Engineer: The target is a DUF1127 domain-containing protein from Sulfitobacter sp. SK012: MAYYNETASWTHSISSRAAAFFDAISLRYRQNRAYNTTLNELAVLNSRELSDLGLHRSELRNVASEAAAKVK

The starting binder is a nanobody: QVQLQESGGGLVQAGGSLRLSCTTSGLTSSIKSVSWFRQAPGEEREFVGAIRWSGGSTDYADSVKGRFTISRDNAKNTFYLQMNSLKTEDTAVYYCAASIFSFPVRTALFAYWGQGTQVTVSS

Here is the predicted structure of the unmutated complex.
């Protein structure tokens, strides 16, 4: 009984840690995808199009980082 | 021409639910996502959530995650914001907006906005 409970608890604890680790990796991947997608979508705009949006080309990485940070 | 019109706002008690609609017309192939924003008096417009056109994936602000759900009805050209477990701090004018960007970005980067619909949550 006690040994079984410890084994089940230990196995459950390992499973929970693995799920959390995978979730963190998955989140990082999704955030990187959001960053790169946003940066690519901004990069196809010319300087006039960026100016119409209130942006300078030097800001594009910052905007892409903001988009990535919103991915949870 | 792209047009968005919100509807479904109103007065609701805290803990209640409300569904907002965003009826769209004239959306072009360059539109990549539709988002919901809200603005309380004296505050800046705040991101609530977004749905991407391709694949239908969603993102939500932390303040509404788990309580609000965005969905799409292609047959009616309509996007919905289902708001559950409403709180008084959810009181705001809610806007839908269309963007040429797939992921939520600054409000200045949205090309088309609706007029807004008022949501008031009483205690």

Where do they meet?

Analyst: The binder's CDR3 loop lies against target helices and an adjoining loop, where hydrophobic Ala34, Leu42 and Leu53 sit among acidic Glu41, Glu59 and Glu66. Binder framework Asp62 also forms a salt bridge with target Lys72. Numbering is sequential along each chain, without an antibody scheme. All structures and binding effects here are predictions and may be mistaken.

Engineer: What happens with F101L and S102T in CDR3?

Analyst: Binder Phe101 touches target Glu41, Leu42 and Leu53, while Ser102 hydrogen-bonds to that glutamate through backbone and side chain. The modelled interaction gets stronger, so this candidate becomes the template, the design that subsequent mutations build on. Leu101 keeps only target Leu42, Thr102 retains the bonds and adds target Thr37, and binder Ile100 gains target Leu45. Threonine's extra methyl plausibly improves packing, but either mutation could be responsible.

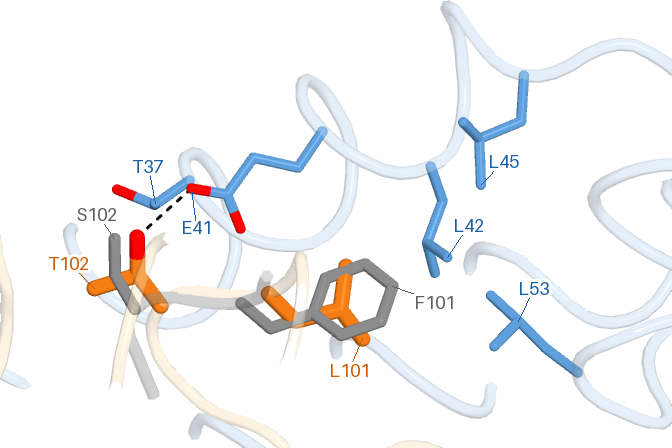
F101L and S102T near target Thr37, Glu41 and Leu42, with old side chains gray, new ones orange and target residues blue. Only one of the repeated predictions is pictured each time, with dashes for its possible hydrogen bonds; the description keeps to bonds found in a majority of the models.

Engineer: How about F103W, R106S and L109K?

Analyst: In the template, Phe103 rests against target Ala34 and Thr37, Arg106 forms salt bridges with target Glu59 and Glu66, and Leu109 meets target Leu53 and Leu55. The candidate scores far below it. Tryptophan adds target Val71, but serine loses the bridges, lysine keeps only Leu55, and binder Ile100 and Val105 lose contacts too. Lost charge pairing and packing probably outweigh the gain.

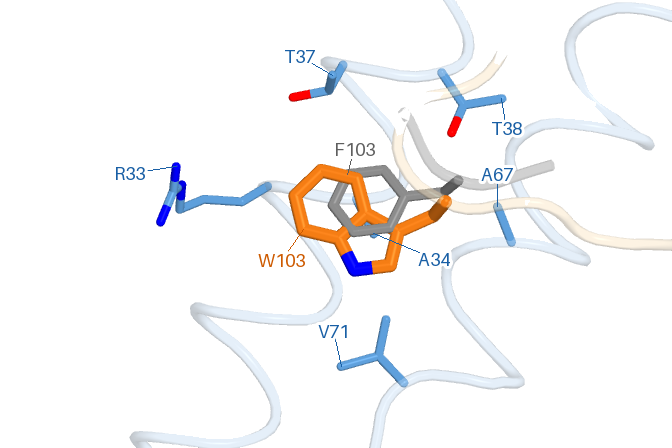
F103W beside target Ala34, Thr37 and Val71.

Engineer: And R106L with L109A, replacing the same salt-bridging arginine and its leucine neighbor?

Analyst: The modelled interaction gets much weaker. Leu106 only grazes target Glu66 and Lys70, Ala109 keeps just target Leu53, and binder Ile100 leaves target Leu45. Leucine cannot pair with acids and alanine covers little surface, so both may contribute.

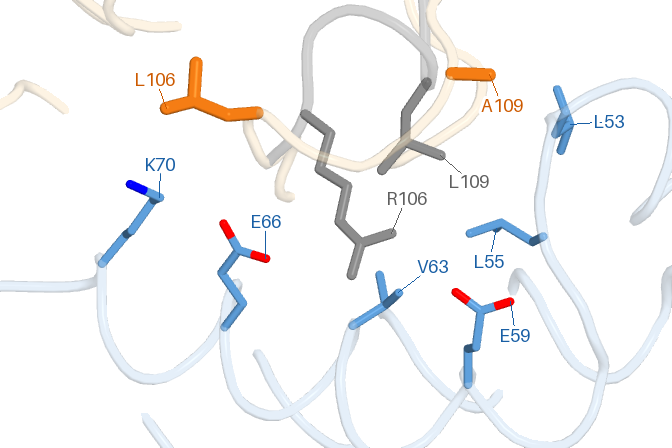
R106L and L109A with target Leu53, Leu55, Glu59 and Glu66.

Engineer: What about T102V, R106H and A108G?

Analyst: Thr102 bonds to target Glu41, Arg106 pairs with target Glu59 and Glu66, and Ala108 skims target Leu53. The set is predicted to be very harmful, and no reliable binding arrangement emerges. Losing a hydroxyl, losing a dependable charge or loosening the loop with glycine could each matter.

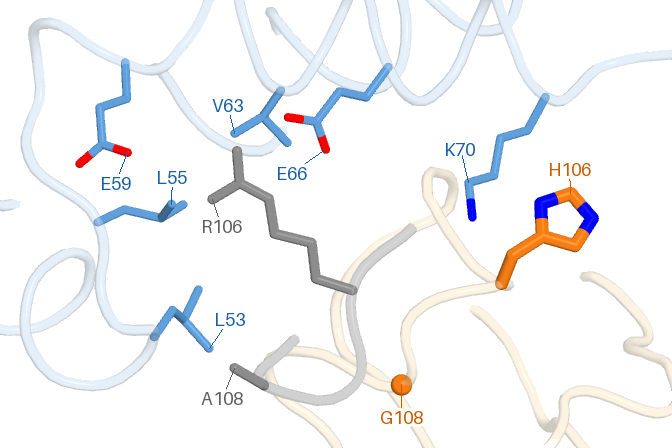
R106H and A108G laid onto the template's pose, near target Leu53, Glu59 and Glu66.

Engineer: Suppose we combine F103W, R106K and A108L?

Analyst: These replace the ring on target Ala34 and Thr37, the bridging arginine and the alanine near target Leu53. The result scores far below the template. Trp103 trades Thr37 for target Ala67 and Val71, Lys106 scarcely reaches target Glu66, and Leu108 adds nothing. Binder Thr102 also loses Thr37. Positive charge alone may not substitute for arginine's reach and forked tip, though the other mutations cloud that inference.

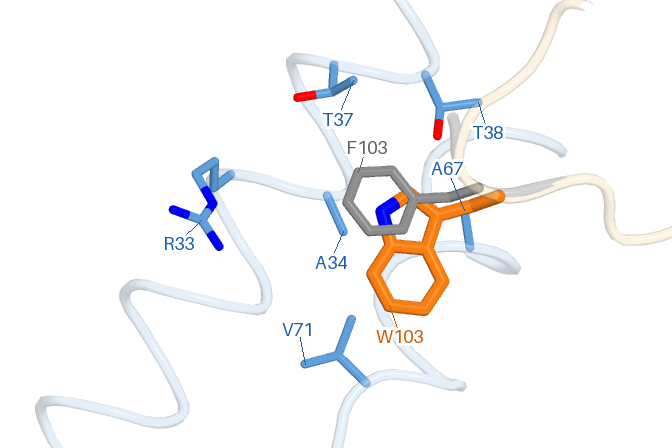
F103W among target Ala34, Thr37, Ala67 and Val71.

Engineer: How do V105N and L109V fare?

Analyst: Val105 lies against target Glu66, Ala67 and Lys70, and Leu109 against target Leu53 and Leu55. The modelled interaction weakens sharply. Asn105 makes hydrogen bonds with target Val63 and Lys70, but Val109 hardly reaches Leu53. The bonds may not repay the cost of burying a polar group and shortening the leucine.

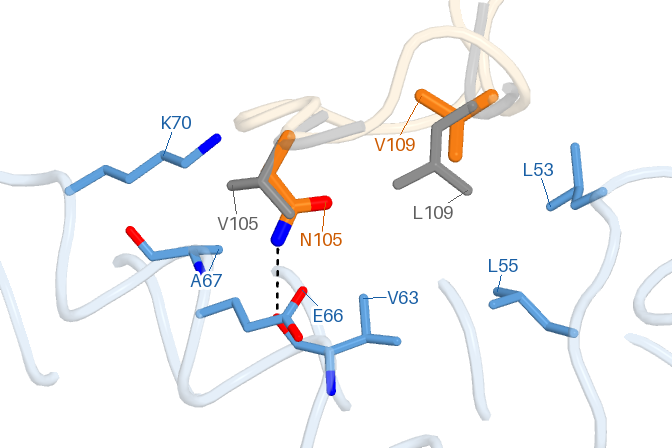
V105N and L109V with target Leu53, Val63 and Lys70.

Engineer: What does F103S do alone, at the contact with target Ala34 and Thr37?

Analyst: It is predicted to be very harmful, leaving the binder without a dependable placement. This helix face apparently needs a large hydrophobic partner, which serine cannot supply.

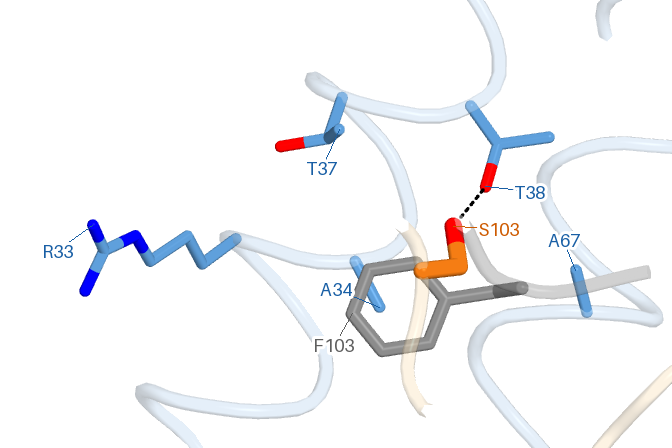
F103S beside target Ala34 and Thr37.

Engineer: And R106H with L109W, facing the target's glutamate pair and leucine pair respectively?

Analyst: That scores below the template. His106 touches and hydrogen-bonds to target Glu66, while Trp109 meets target Leu55 and Val63. These contacts may partly offset losing the salt bridges and target Leu53.

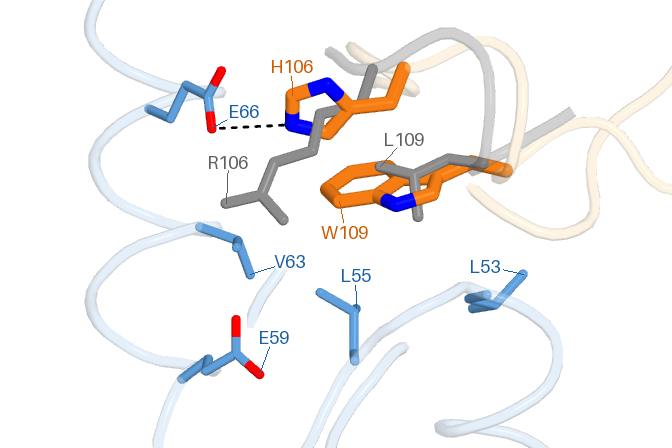
L109W and R106H near target Leu55, Val63 and Glu66.

Engineer: Binder Leu101 touches target Leu42. What follows from L101Q?

Analyst: A much weaker modelled interaction. Glutamine still reaches Leu42, but binder Leu109 loses target Leu55. A polar amide probably suits this hydrophobic spot poorly even when it fits.

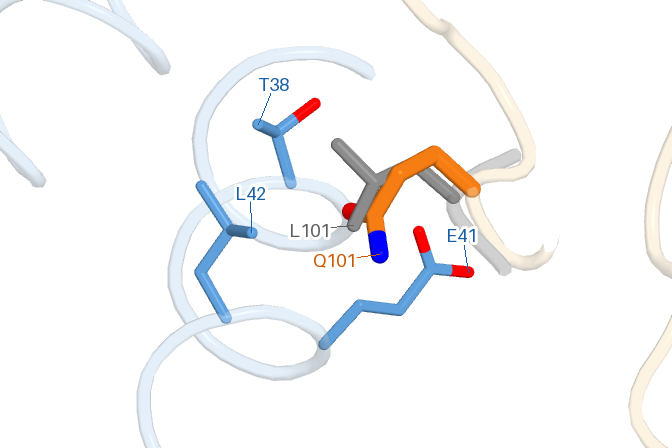
L101Q with target Thr38, Glu41 and Leu42.

Engineer: What about F103M and V105W?

Analyst: Phe103 covers target Ala34 and Thr37, and Val105 sits on the helix around target Ala67. Together the mutations are predicted to be very harmful. No trustworthy pose results, so crowding by tryptophan is only a guess.

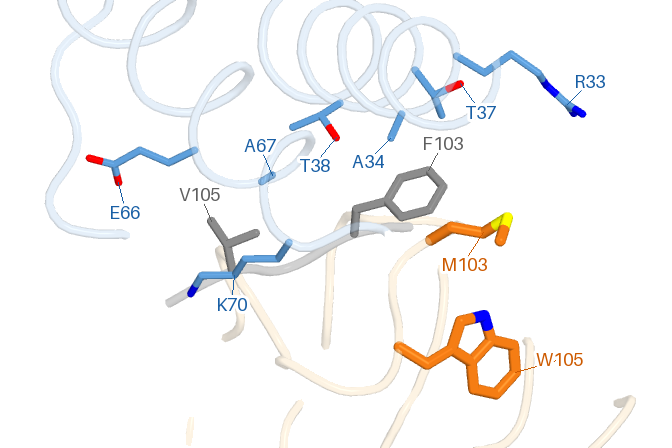
F103M and V105W near target Ala34, Thr37, Ala67 and Lys70.

Engineer: And F103M by itself, replacing that same ring?

Analyst: It scores below the template. Met103 contacts target Val71 instead of Ala34 and Thr37, and binder Thr102 also loses Thr37. Methionine costs less than serine, suggesting that hydrophobic bulk helps but the phenyl shape fits better.

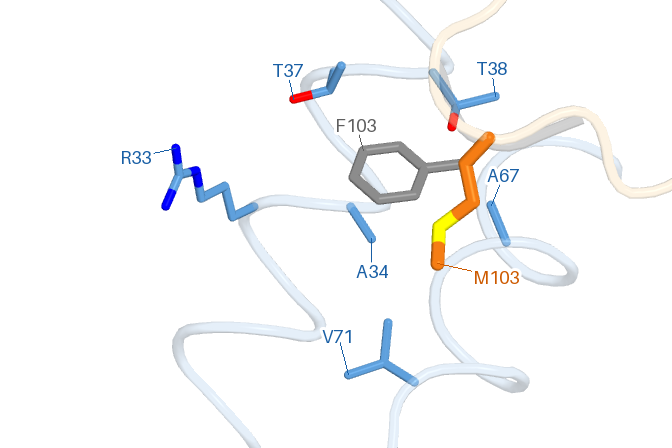
F103M with target Ala34, Thr37 and Val71.

Engineer: How does F103R with L109Y compare?

Analyst: The old residues cover target Ala34 and Thr37, and target Leu53 and Leu55. The modelled interaction gets far weaker, and the binder's position becomes uncertain. Charge at one largely nonpolar patch and extra bulk at the other are possible causes.

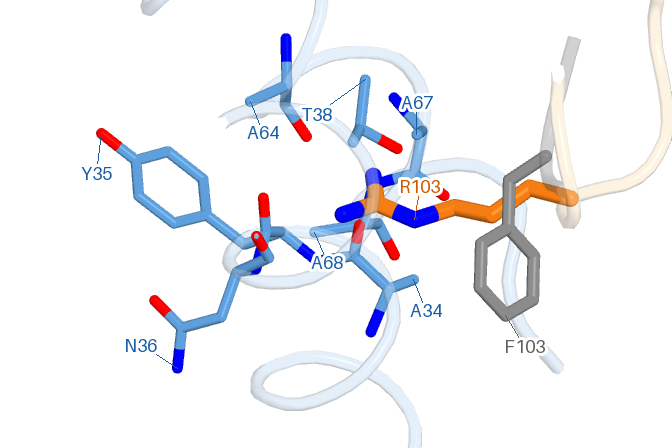
F103R laid onto the template's pose, near target Ala34, Thr38 and Ala67.

Engineer: What do I100W and T102Q give?

Analyst: Ile100 touches target Leu45, while Thr102 touches target Thr37 and bonds to Glu41. This candidate scores far below the template. Yet Trp100 adds target Glu49 and Leu53, and Gln102 keeps the hydrogen bonds. The contacts do not explain the drop.

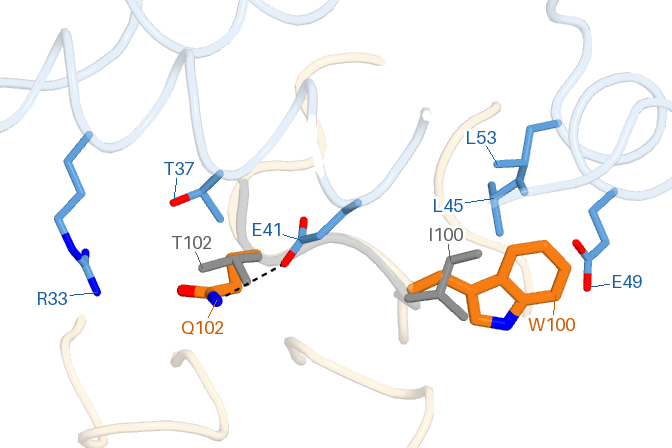
I100W and T102Q with target Thr37, Glu41, Leu45 and Glu49.

Engineer: What about V105P, where valine meets target Glu66, Ala67 and Lys70?

Analyst: It is predicted to be helpful and enters the template. Pro105 keeps those contacts and adds target Val63 and a backbone hydrogen bond to Lys70, although binder Leu109 loses target Leu53. The compact ring may fit the helix while steadying the loop.

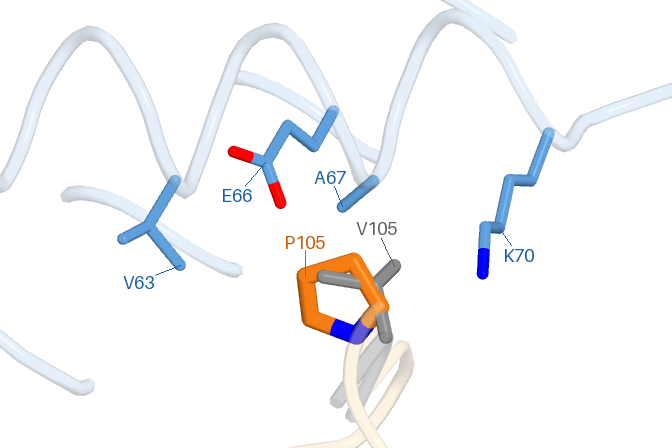
V105P against target Val63, Glu66, Ala67 and Lys70.

Engineer: And A108R, where alanine just brushes target Leu53?

Analyst: It is predicted to be harmless, scoring about level, and the template keeps alanine. Arg108 only skims target Leu53 and Gly54, so this position probably lies at the exposed rim.

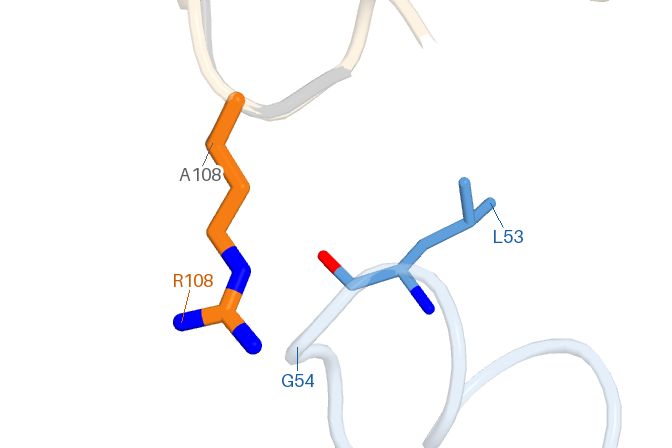
A108R beside target Leu53 and Gly54.

Engineer: What happens with L101P, F103S and P105E?

Analyst: Leu101 contacts target Leu42, Phe103 target Ala34 and Thr37, and Pro105 the helix around target Ala67. The modelled interaction gets much weaker, with no convincing pose. F103S was already costly alone, and glutamate near target Glu66 might add repulsion.

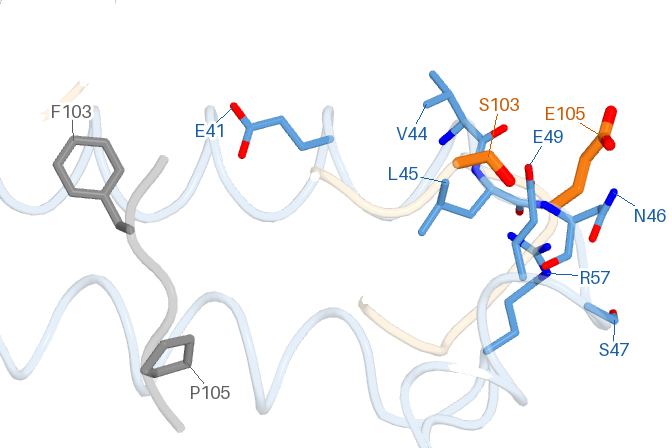
P105E and F103S laid onto the template's pose, near target Glu41, Val44 and Leu45.

Engineer: How about S33T in CDR1, W53T in CDR2 and A111K in CDR3?

Analyst: None of these binder residues contacts the target consistently. The candidate scores above the template and replaces it. Lys111 hydrogen-bonds to the backbone of target Asp52 and lies against target Leu53. Binder Lys32 gains a salt bridge to target Glu41 and Leu109 regains Leu53, while Ile100 loses target Leu45. Lysine's reach plausibly extends the interface, but the threonines could help indirectly.

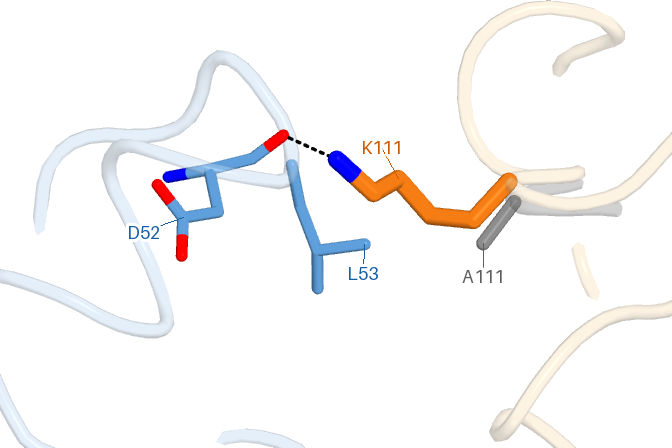
A111K with target Asp52 and Leu53.

Engineer: What about K32H and L109P?

Analyst: Binder Lys32 pairs with target Glu41, and Leu109 covers target Leu53 and Leu55. The pair is predicted to be very harmful, and no reliable complex emerges. Mostly neutral histidine may forfeit the salt bridge, while proline may distort the loop.

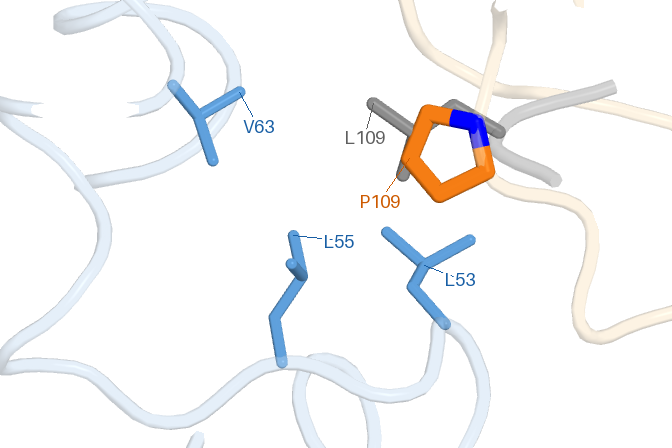
L109P near target Leu53, Leu55 and Val63.

Engineer: And T102S with K111A, restoring the starting residues there?

Analyst: Thr102 engages target Thr37 and Glu41, and Lys111 target Asp52 and Leu53. The candidate scores far below the template. Ser102 keeps the hydrogen bonds but loses Thr37, and Ala111 makes no lasting contact. The salt bridges from binder Lys32 and Asp62 also disappear. The methyl, the lysine or both may help seat the whole binder.

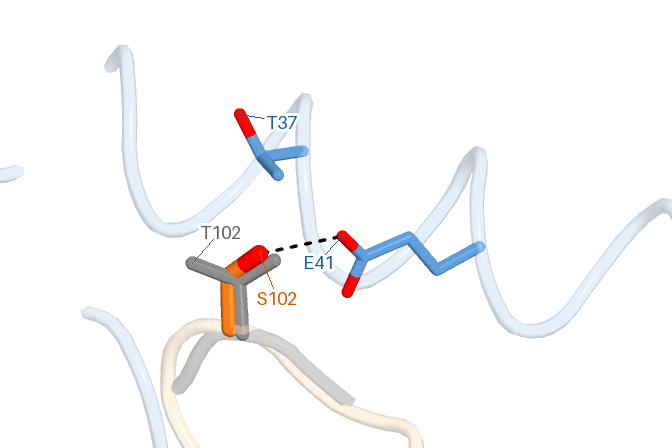
T102S beside target Thr37 and Glu41.

Engineer: Which design comes out best overall?

Analyst: The one carrying S33T, W53T, F101L, S102T, V105P and A111K, which scores far above the start: QVQLQESGGGLVQAGGSLRLSCTTSGLTSSIKTVSWFRQAPGEEREFVGAIRTSGGSTDYADSVKGRFTISRDNAKNTFYLQMNSLKTEDTAVYYCAASILTFPPRTALFKYWGQGTQVTVSS

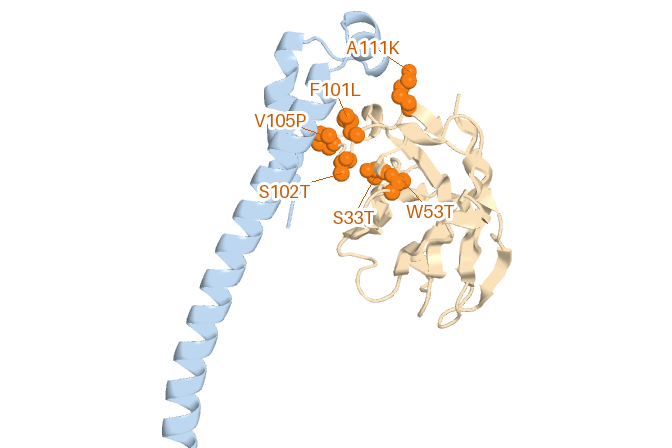
The final complex, with the target pale blue, the binder pale orange and side chains that differ from the start as orange spheres.

Engineer: So what does this target want from a binder?

Analyst: The predictions favor a closely fitted hydrophobic CDR3. Single mutations give the clearest support for Leu101 on target Leu42, Phe103 on target Ala34 and Thr37, and Pro105 on the helix from target Val63 to Lys70.

Combined mutations suggest keeping Arg106 for target Glu59 and Glu66, Leu109 for target Leu53 and Leu55, Thr102 for target Thr37 and Glu41, and Lys111 for target Asp52 and Leu53. Binder Lys32 and Asp62 add modelled salt bridges to target Glu41 and Lys72, while position 108 tolerates arginine.

The predictions disfavor a polar side chain at 101 or 103, and every candidate replacing Phe103, Arg106 or Leu109 scores lower. Avoid adding bulk merely to gain contacts, since extra contacts need not strengthen the modelled interaction.